Client: The target is the Thoeris protein ThsB TIR-like domain-containing protein from an unclassified Rhodococcus, possibly just one domain of it.

Target sequence: MTKTRVFVSFDYDYDLDLKNFLIGQSKNAGSPFEISDWSIKTASPGWKEEARRRIRASDVVAVICGTNTNTASGVAYELSLAQQEGINYFLLWGRSGQTCRKPSSAKTTDQIYRWTWDNLKALIGGSR

Starting nanobody, numbered sequentially: EVQLVESGGGLVQAGGSLRLSCVASGIDISKHVMAWYRQPPGNERDWVATIRDDLTGYADSVKGRFTVSRDNAKNTLYLQMNSLEPEDTATYYCWDSNNRIWGQGTLVTVSS

Folding the sequences together gives this model.
Amino acid sequence: MTKTRVFVSFDYDYDLDLKNFLIGQSKNAGSPFEISDWSIKTASPGWKEEARRRIRASDVVAVICGTNTNTASGVAYELSLAQQEGINYFLLWGRSGQTCRKPSSAKTTDQIYRWTWDNLKALIGGSR
Amino acid sequence: EVQLVESGGGLVQAGGSLRLSCVASGIDISKHVMAWYRQPPGNERDWVATIRDDLTGYADSVKGRFTVSRDNAKNTLYLQMNSLEPEDTATYYCWDSNNRIWGQGTLVTVSS
């Protein structure tokens, strides 16, 4: 059975540690998903075209929402790509006890979900 | 004043065990994303393990040998290190992701 391929969109300036944790979590026994790719630093040449290629190769986009994600233009662009390409996505609450922000490209109806194993399994499977 | 203070480092022979502690003061870390990092001599700081709520994650190099845990009553993060190898020699740092604060570090030296 092939695992679901997840692209992780995250704020490189503030949330790199959360991306690393999600990768580590995905390798736990019984995980139904794998992290196939993640956000590209926006300072890299050609990052938009590479982001498109990575997102098109994924089954779902997981957006890590931190305290500055509303100003992370790279995350906003990656989420808008998922929307344009019809790739499913979900937003994760990055840290308890903080106000976590949606990317500027999120819909007003997009919900930020608690980061729990049960939620991750459901969200990867398409539940909302 | 917010502080993270690591302890429990020292010299240990290969195959041995150590338990590191990170005591937090000035903040309650019970709901935070907490991590251990290590910096081998002459190298960059590498991620080791993270705990949030009941979820844990480990770097490939330590998986199965190291266990991160915490005692919320003591406001303390732990790293149990078993089957230590010389390559585990490093200064180990506690990290609070919520506050973006590092501890001062505790040196672990594993001799062959």
């Amino acid at each position: 059975m092939t695992k679901t391929r997840v692209f992780v969109s995250f704020d490189y300036d503030y949330d790199l540690d959360l991306k690393n944790f999600l990768i580590g979590q995905s390798k736990n026994a019984g995980s139904p998903f794998e992290i196939s790719d993640w956000s590209i630093k926006t300072a890299s040449p050609g990052w938009k075209e590479e982001a498109r290629r990575r997102i098109r190769a994924s089954d779902v986009v997981a957006v890590i929402c931190g305290t500055n994600t509303n100003t992370a233009s790279g995350v906003a662009y990656e989420l808008s790509l998922a929307q344009q390409e019809g790739i499913n996505y979900f937003l994760l609450w990055g840290r308890s006890g903080q106000t976590c922000r949606k990317p500027s490209s999120a819909k007003t109806t997009d919900q930020i979900y608690r980061w729990t194993w049960d939620n991750l399994k459901a969200l990867i499977g398409g539940s909302r | 004043e917010v502080q993270l203070v690591e302890s429990g480092g020292g010299l240990v022979q290969a195959g041995g065990s150590l338990r590191l502690s990170c005591v937090a003061s000035g903040i309650d870390i019970s709901k935070h994303v907490m991590a251990w990092y290590r910096q081998p001599p002459g190298n960059e700081r590498d991620w080791v393990a993270t705990i949030r709520d009941d979820l844990t994650g480990y770097a490939d190099s330590v998986k199965g040998r190291f266990t991160v845990s915490r005692d919320n009553a003591k406001n303390t993060l732990y790293l149990q290190m078993n089957s230590l190898e010389p390559e585990d020699t490093a200064t180990y740092y506690c990290w609070d992701s919520n506050n973006r604060i590092w501890g001062q570090g505790t040196l672990v030296t594993v001799s062959s």

Consultant: The structures here are predictions, and every verdict on binding is computed from their interfaces rather than measured.

Client: What does S97Y do? The binder's Ser97, in CDR3, hydrogen-bonds to the target's Asp17 and Arg95, also using its backbone for Arg95.

Consultant: Predicted affinity falls sharply. The variant has no reliable docked position, probably because a bulky ring cannot fit where the small hydroxyl bonds.

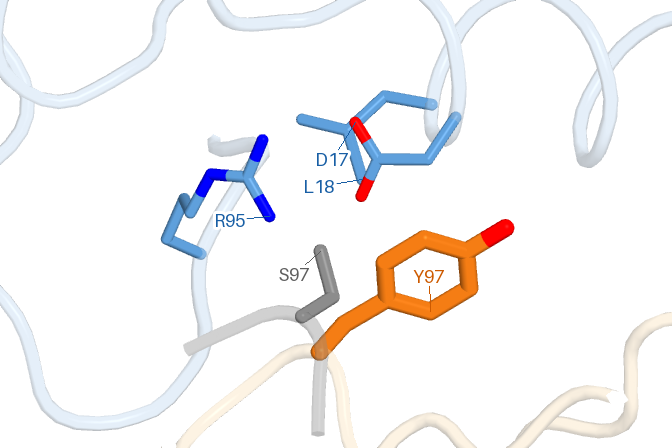
S97Y beside the target's Asp17, Leu18 and Arg95, with the old side chain gray, the new one orange and target residues blue. Dashes in these pictures mark polar contacts in a single prediction; some don't hold up in repeat predictions, and the text doesn't count them.

Client: And K31S in CDR1? Lys31 only grazes the target's Ser96.

Consultant: There is a large fall in predicted affinity. Serine grazes the same residue, so the contacts leave this unexplained.

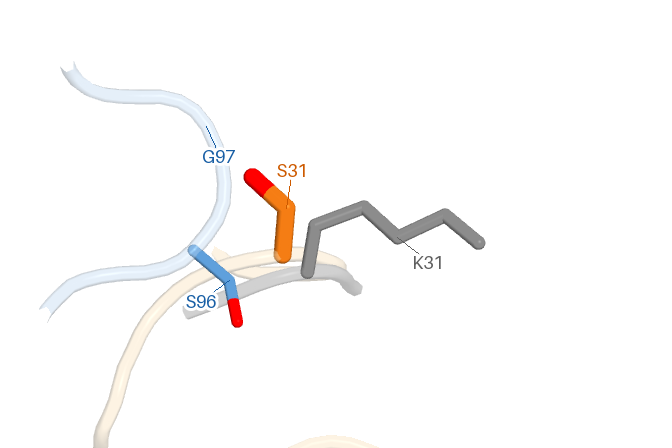
K31S with the target's Ser96 and Gly97.

Client: What about K31N, replacing that same lightly touching lysine?

Consultant: Again predicted affinity falls steeply. Asparagine still brushes the target's Ser96, but the binder's Leu55 loses its packing on Phe21, and its Asn98 on Arg95. Since both replacements suffer, lysine's length or charge may matter indirectly.

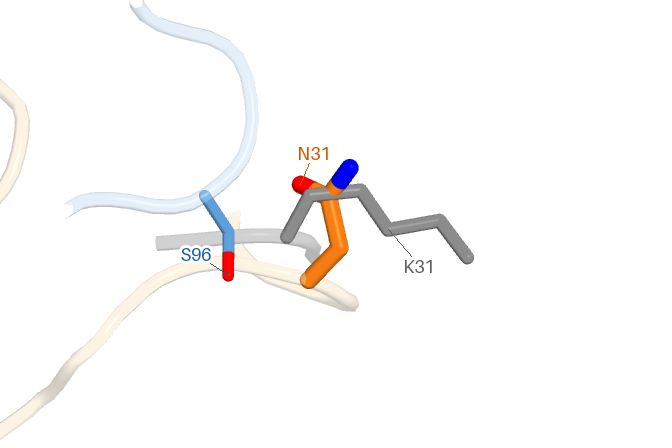
K31N next to the target's Ser96.

Client: How does Y58R fare? Tyr58, in CDR2, scarcely meets the target's Gly24.

Consultant: Predicted affinity falls a long way. Arginine makes the same faint contact. The binder's Asn98 shifts its packing from Arg95 to Gln98, and its Leu55 leaves Phe21. The tyrosine may support the binder's own shape.

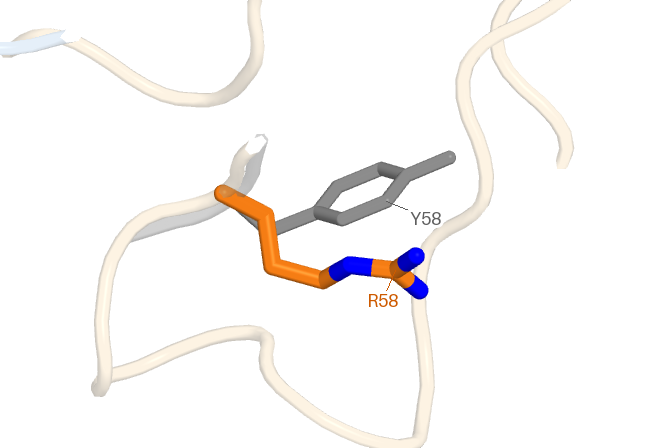
Y58R, with no target residue near enough to draw.

Client: Next door is G57A. Gly57 makes only glancing contact with the target's Phe21 and Gly24.

Consultant: Predicted affinity rises, and this becomes the best design so far. Alanine packs against both residues. Its methyl probably fills a small gap against the target's helix, and may also stiffen CDR2.

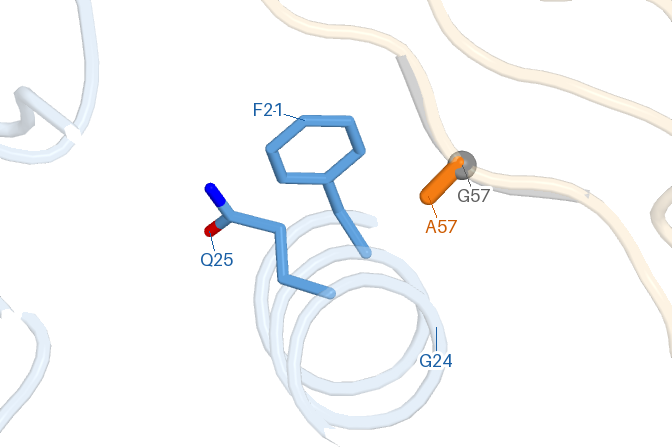
G57A facing the target's Phe21, Gly24 and Gln25.

Client: With Ala57 carried forward, what does T50L do? Thr50, in CDR2, rests against the target's Phe21.

Consultant: It brings a steep fall in predicted affinity. Leucine reaches Asp17 and Asn20 as well as Phe21, but the binder's Asn98 stops packing on Arg95. In this setting, the extra bulk may disturb the fit elsewhere.

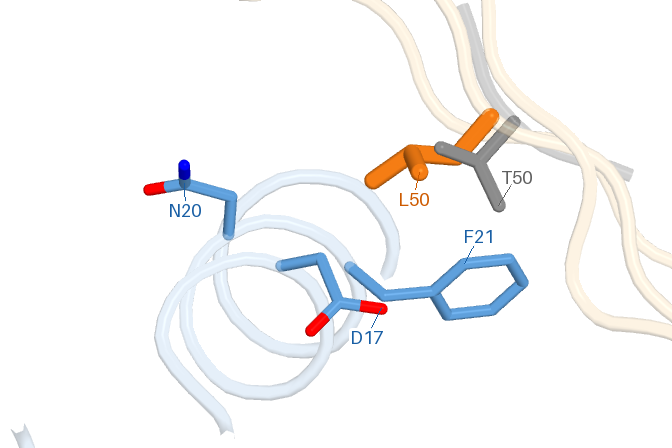
T50L with the target's Asp17, Asn20 and Phe21.

Client: And V33I in CDR1? Val33 currently packs against the target's Leu18 and Arg95.

Consultant: Predicted affinity falls heavily. Isoleucine keeps only Arg95. The binder's Asp53 gains a hydrogen bond to Ser96, but CDR3 loses backbone bonds to Arg95 and Gln98, along with Asn98's packing on Arg95. One extra carbon seems enough to unsettle this region.

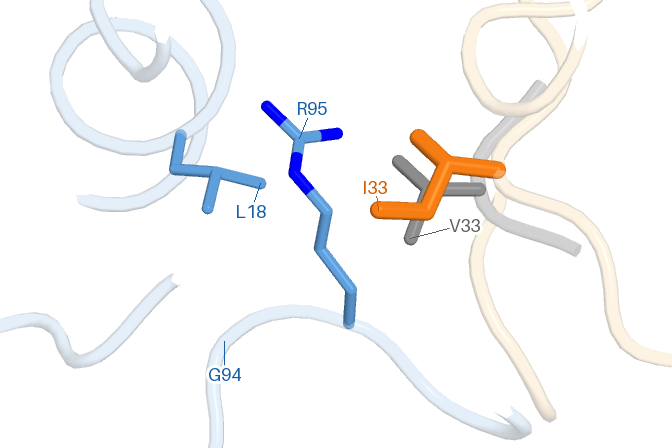
V33I among the target's Leu18, Gly94 and Arg95.

Client: What about S97Y with Ala57 present? Ser97 still bonds to the target's Asp17 and Arg95.

Consultant: Predicted affinity falls far below that of the best design so far. No dependable complex emerges, suggesting that Ala57 does nothing to make room for the ring.

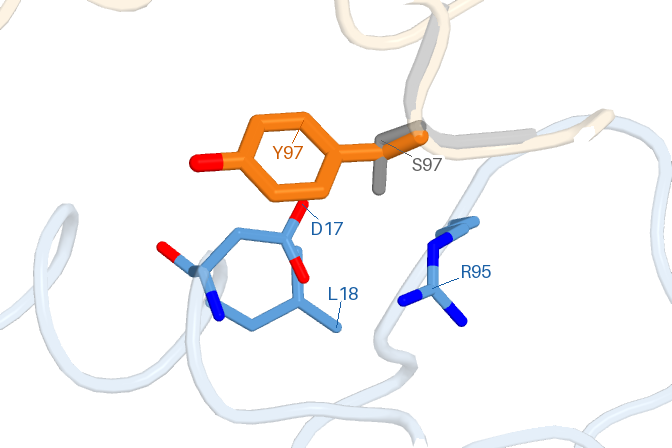
S97Y laid onto the earlier design's pose, near the target's Asp17, Leu18 and Arg95.

Client: How about Y58I? Tyr58 now has no consistent contact with the target.

Consultant: The fall in predicted affinity is large. Isoleucine has none either, yet the binder's Lys63 loses its hydrogen bond to the Lys27 backbone. Its Asn98 trades Arg95 packing for Gln98, and its Asp53 bonds to Ser96. As with arginine, I suspect a lost structural role for tyrosine.

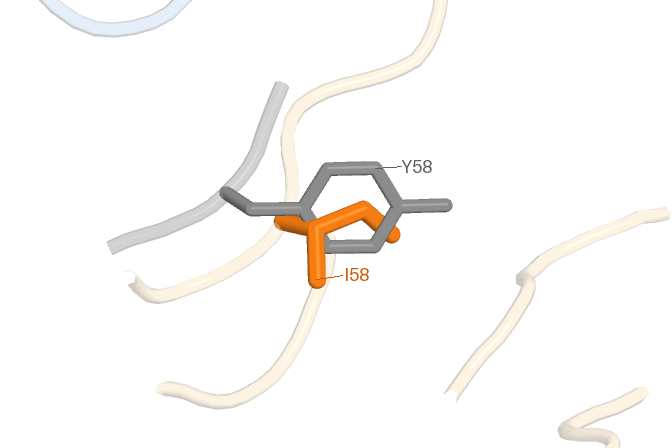
Y58I, with no target residue close enough to show.

Client: What does R100K do in CDR3? Arg100 packs on the target's Tyr14, bonds to its backbone and sits near the like-charged Arg95.

Consultant: Predicted affinity falls, though less drastically. Lysine keeps the hydrogen bond and the nearby like charge but loses the packing. Arginine's flat guanidinium group probably lies better against tyrosine.

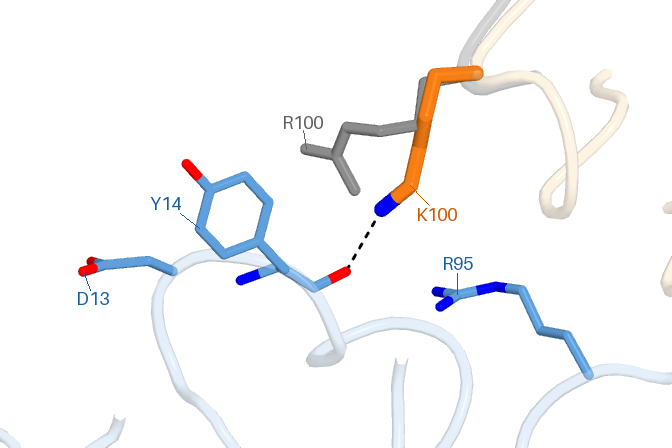
R100K with the target's Asp13, Tyr14 and Arg95.

Client: And D53Y in CDR2? Asp53 just brushes the target's Ser96.

Consultant: Predicted affinity falls sharply, and the binder's placement becomes uncertain. A large aromatic group may crowd the target's loop.

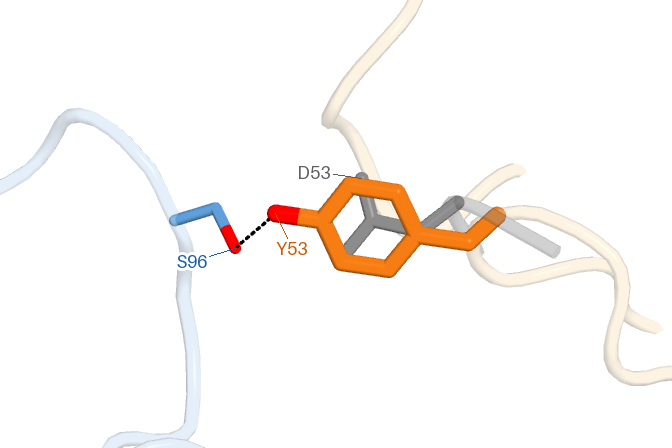
D53Y beside the target's Ser96.

Client: What about R52H, also in CDR2? Arg52 packs on the target's Phe21 and Trp115 and hydrogen-bonds to the Gly94 backbone.

Consultant: Predicted affinity is essentially unchanged, so Arg52 stays. Histidine keeps both aromatic contacts and swaps the Gly94 bond for bonds to Ser96's backbone and side chain. The binder's Asp53 also bonds to Ser96, and its Asn98 packs on Gln98. Gains and losses appear to cancel.

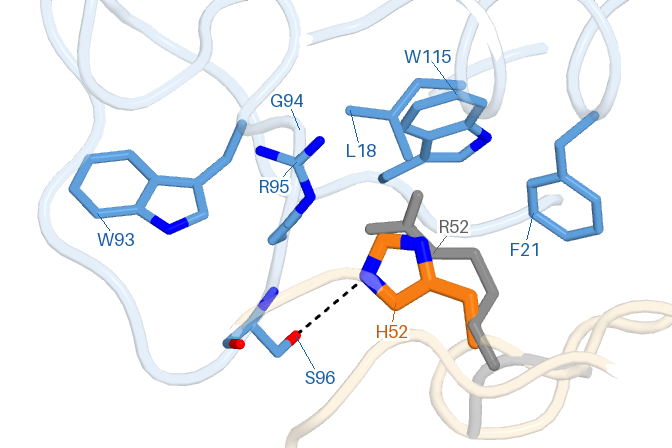
R52H amid target residues including Phe21, Gly94, Ser96 and Trp115.

Client: And R52Q, replacing the same arginine against Phe21, Trp115 and Gly94?

Consultant: Predicted affinity rises, giving a new best design so far. Glutamine gives up Trp115 but keeps Phe21 and the Gly94 bond, adding bonds to Ser96's backbone and side chain. The binder's Lys31 now bonds backbone to backbone with Gly97, and its Asp53 bonds to Ser96.

In CDR3, Asn98 exchanges its Arg95 packing and Ser96 bond for a hydrogen bond to Arg95, while Ser97 loses its backbone bond. The neutral amide probably suits this loop because it engages Gly94 and Ser96 together, which neither arginine nor histidine does.

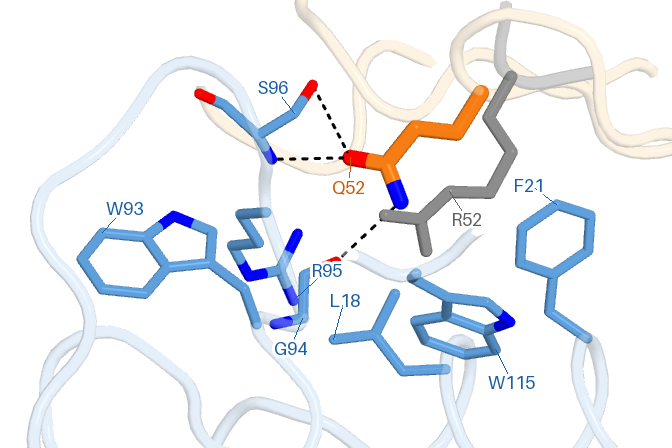
R52Q with target residues including Phe21, Gly94, Ser96 and Trp115.

Client: With Ala57 and Gln52 both kept, what does T50L do? Thr50 still lies against the target's Phe21.

Consultant: This time predicted affinity rises, and the variant becomes the best design so far. Leucine again covers Asp17, Asn20 and Phe21, but now the binder's Trp47 gains packing on Asn20, and its Gln52 on Arg95. Only position 52 differs from the earlier T50L variant, so the smaller glutamine probably allows a fit that accommodates leucine.

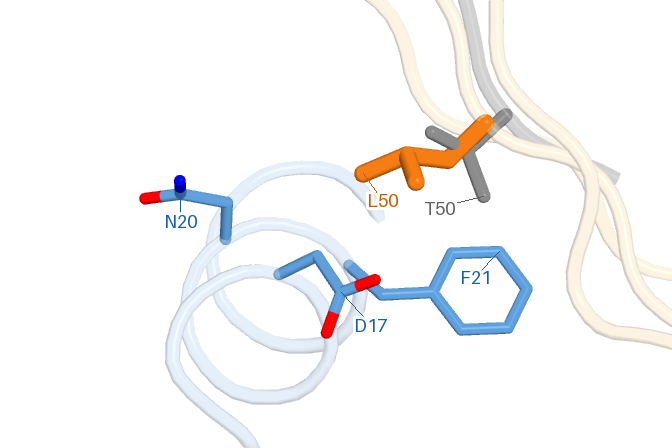
T50L against the target's Asp17, Asn20 and Phe21.

Client: Keeping Leu50 too, how does D53Q fare? Asp53 now hydrogen-bonds to the target's Ser96.

Consultant: Predicted affinity falls steeply. Glutamine merely rests on Ser96, and the backbone bond between the binder's Lys31 and Gly97 disappears. Aspartate's short reach and charge probably suit the serine hydroxyl better.

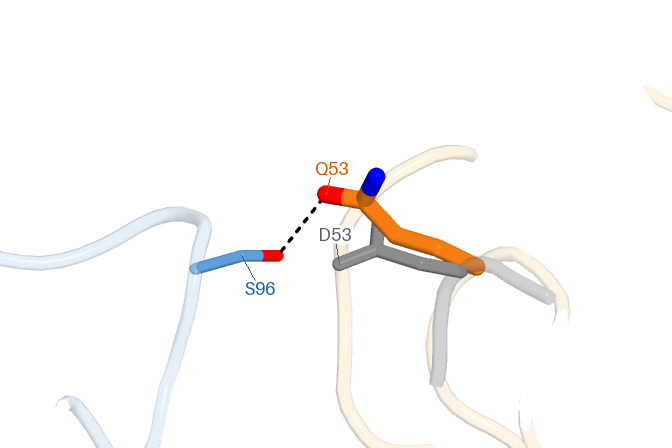
D53Q next to the target's Ser96.

Client: What about Q52E? Gln52 packs on the target's Phe21 and Arg95 and bonds to Gly94 and Ser96.

Consultant: A large fall in predicted affinity follows, with no trustworthy binding geometry. Glutamate has nearly the same shape but cannot donate hydrogen bonds, so it would probably face backbone carbonyls with an unsatisfied negative charge.

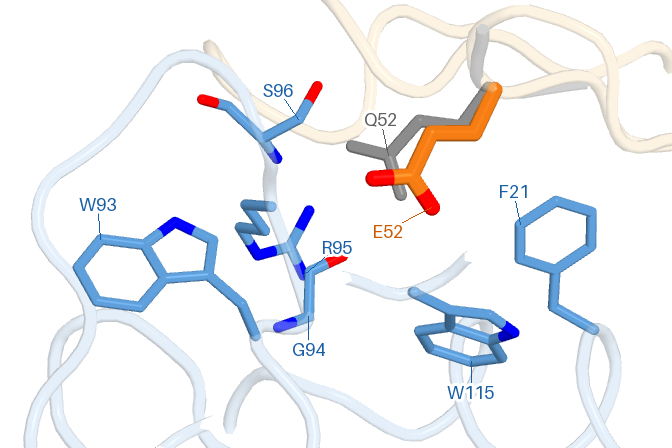
Q52E laid onto the earlier design's pose, among target residues including Phe21, Gly94, Arg95 and Ser96.

Client: And V33E? Val33 sits against the target's Leu18.

Consultant: Predicted affinity falls sharply, and the variant finds no convincing position. Burying a charge beside leucine and near the target's Asp17 is probably costly. Together with isoleucine, this suggests a tight, nonpolar site.

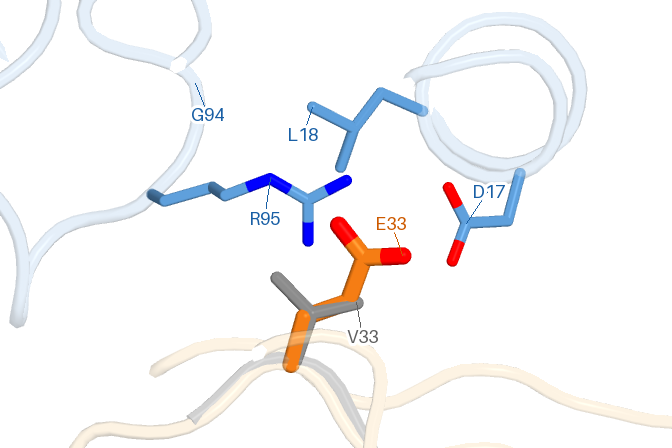
V33E laid onto the earlier design's pose, near the target's Asp17, Leu18, Gly94 and Arg95.

Client: What does S97Q do? Ser97 retains its hydrogen bonds to the target's Asp17 and Arg95.

Consultant: Predicted affinity falls a long way, leaving the docking unresolved. Glutamine can form hydrogen bonds, but it is probably too long for this spot.

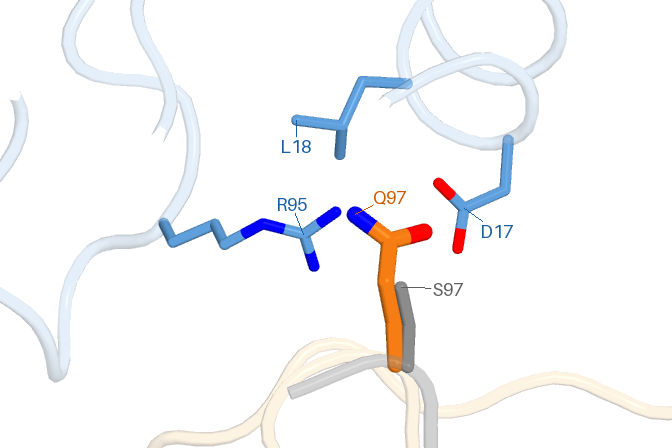
S97Q laid onto the earlier design's pose, beside the target's Asp17, Leu18 and Arg95.

Client: And S97Y in this background, replacing the serine that links Asp17 and Arg95?

Consultant: Once more predicted affinity falls heavily, without a credible complex. The CDR2 edits seem to leave this site just as intolerant of bulk.

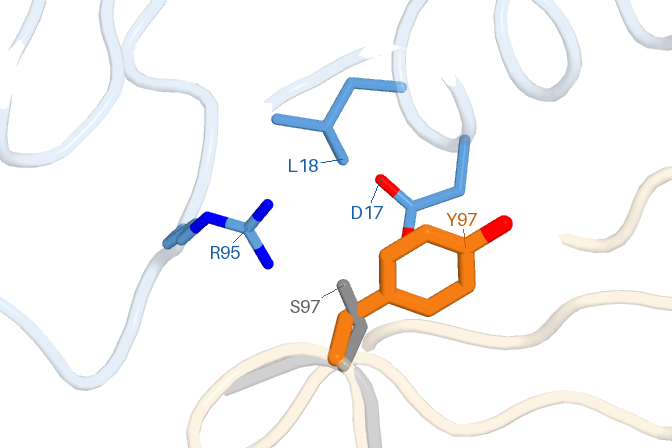
S97Y overlaid on the earlier design's pose, with the target's Asp17, Leu18 and Arg95.

Client: Which design is best overall?

Consultant: The one combining G57A, R52Q and T50L. Its predicted affinity is far above the starting nanobody's, and its interface is modelled with confidence.

Final sequence: EVQLVESGGGLVQAGGSLRLSCVASGIDISKHVMAWYRQPPGNERDWVALIQDDLTAYADSVKGRFTVSRDNAKNTLYLQMNSLEPEDTATYYCWDSNNRIWGQGTLVTVSS

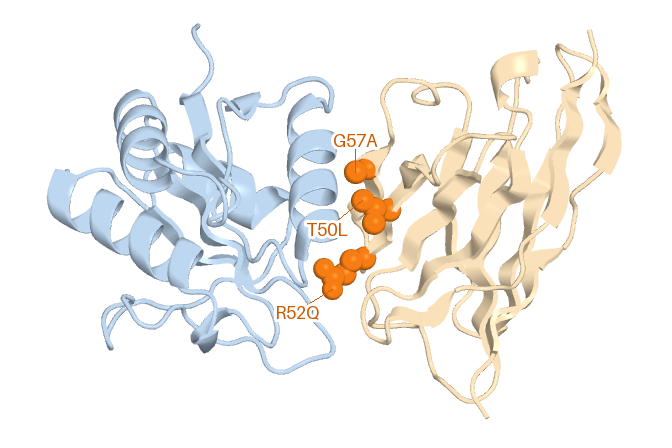
The whole final complex, with the target pale blue, the binder pale orange and the changed side chains as orange spheres.

Client: So what does this target want from a binder?

Consultant: The predictions favor closely fitted nonpolar side chains against its helical face. On the binder, that means Val33 on Leu18, Ala57 on Phe21 and Gly24, and Leu50 across Asp17, Asn20 and Phe21, with the leucine helping only alongside Gln52. The binder's Trp47 against Asn20, Leu55 spanning Phe21 to Trp117, and Asp60 in a salt bridge with Lys27 also contribute contacts, though none is varied here.

Along the target's loop from Gly94 to Gln98, the predictions favor well-placed hydrogen bonding: a neutral amide at binder position 52, a short aspartate at 53 and a small serine at 97 linking Asp17 and Arg95, with Asn98 alongside. They also favor keeping Lys31, Tyr58 and Arg100, so a residue with little contact is not necessarily free to change. They disfavor extra bulk at 33, 53 and 97, and negative charge at 33 and 52.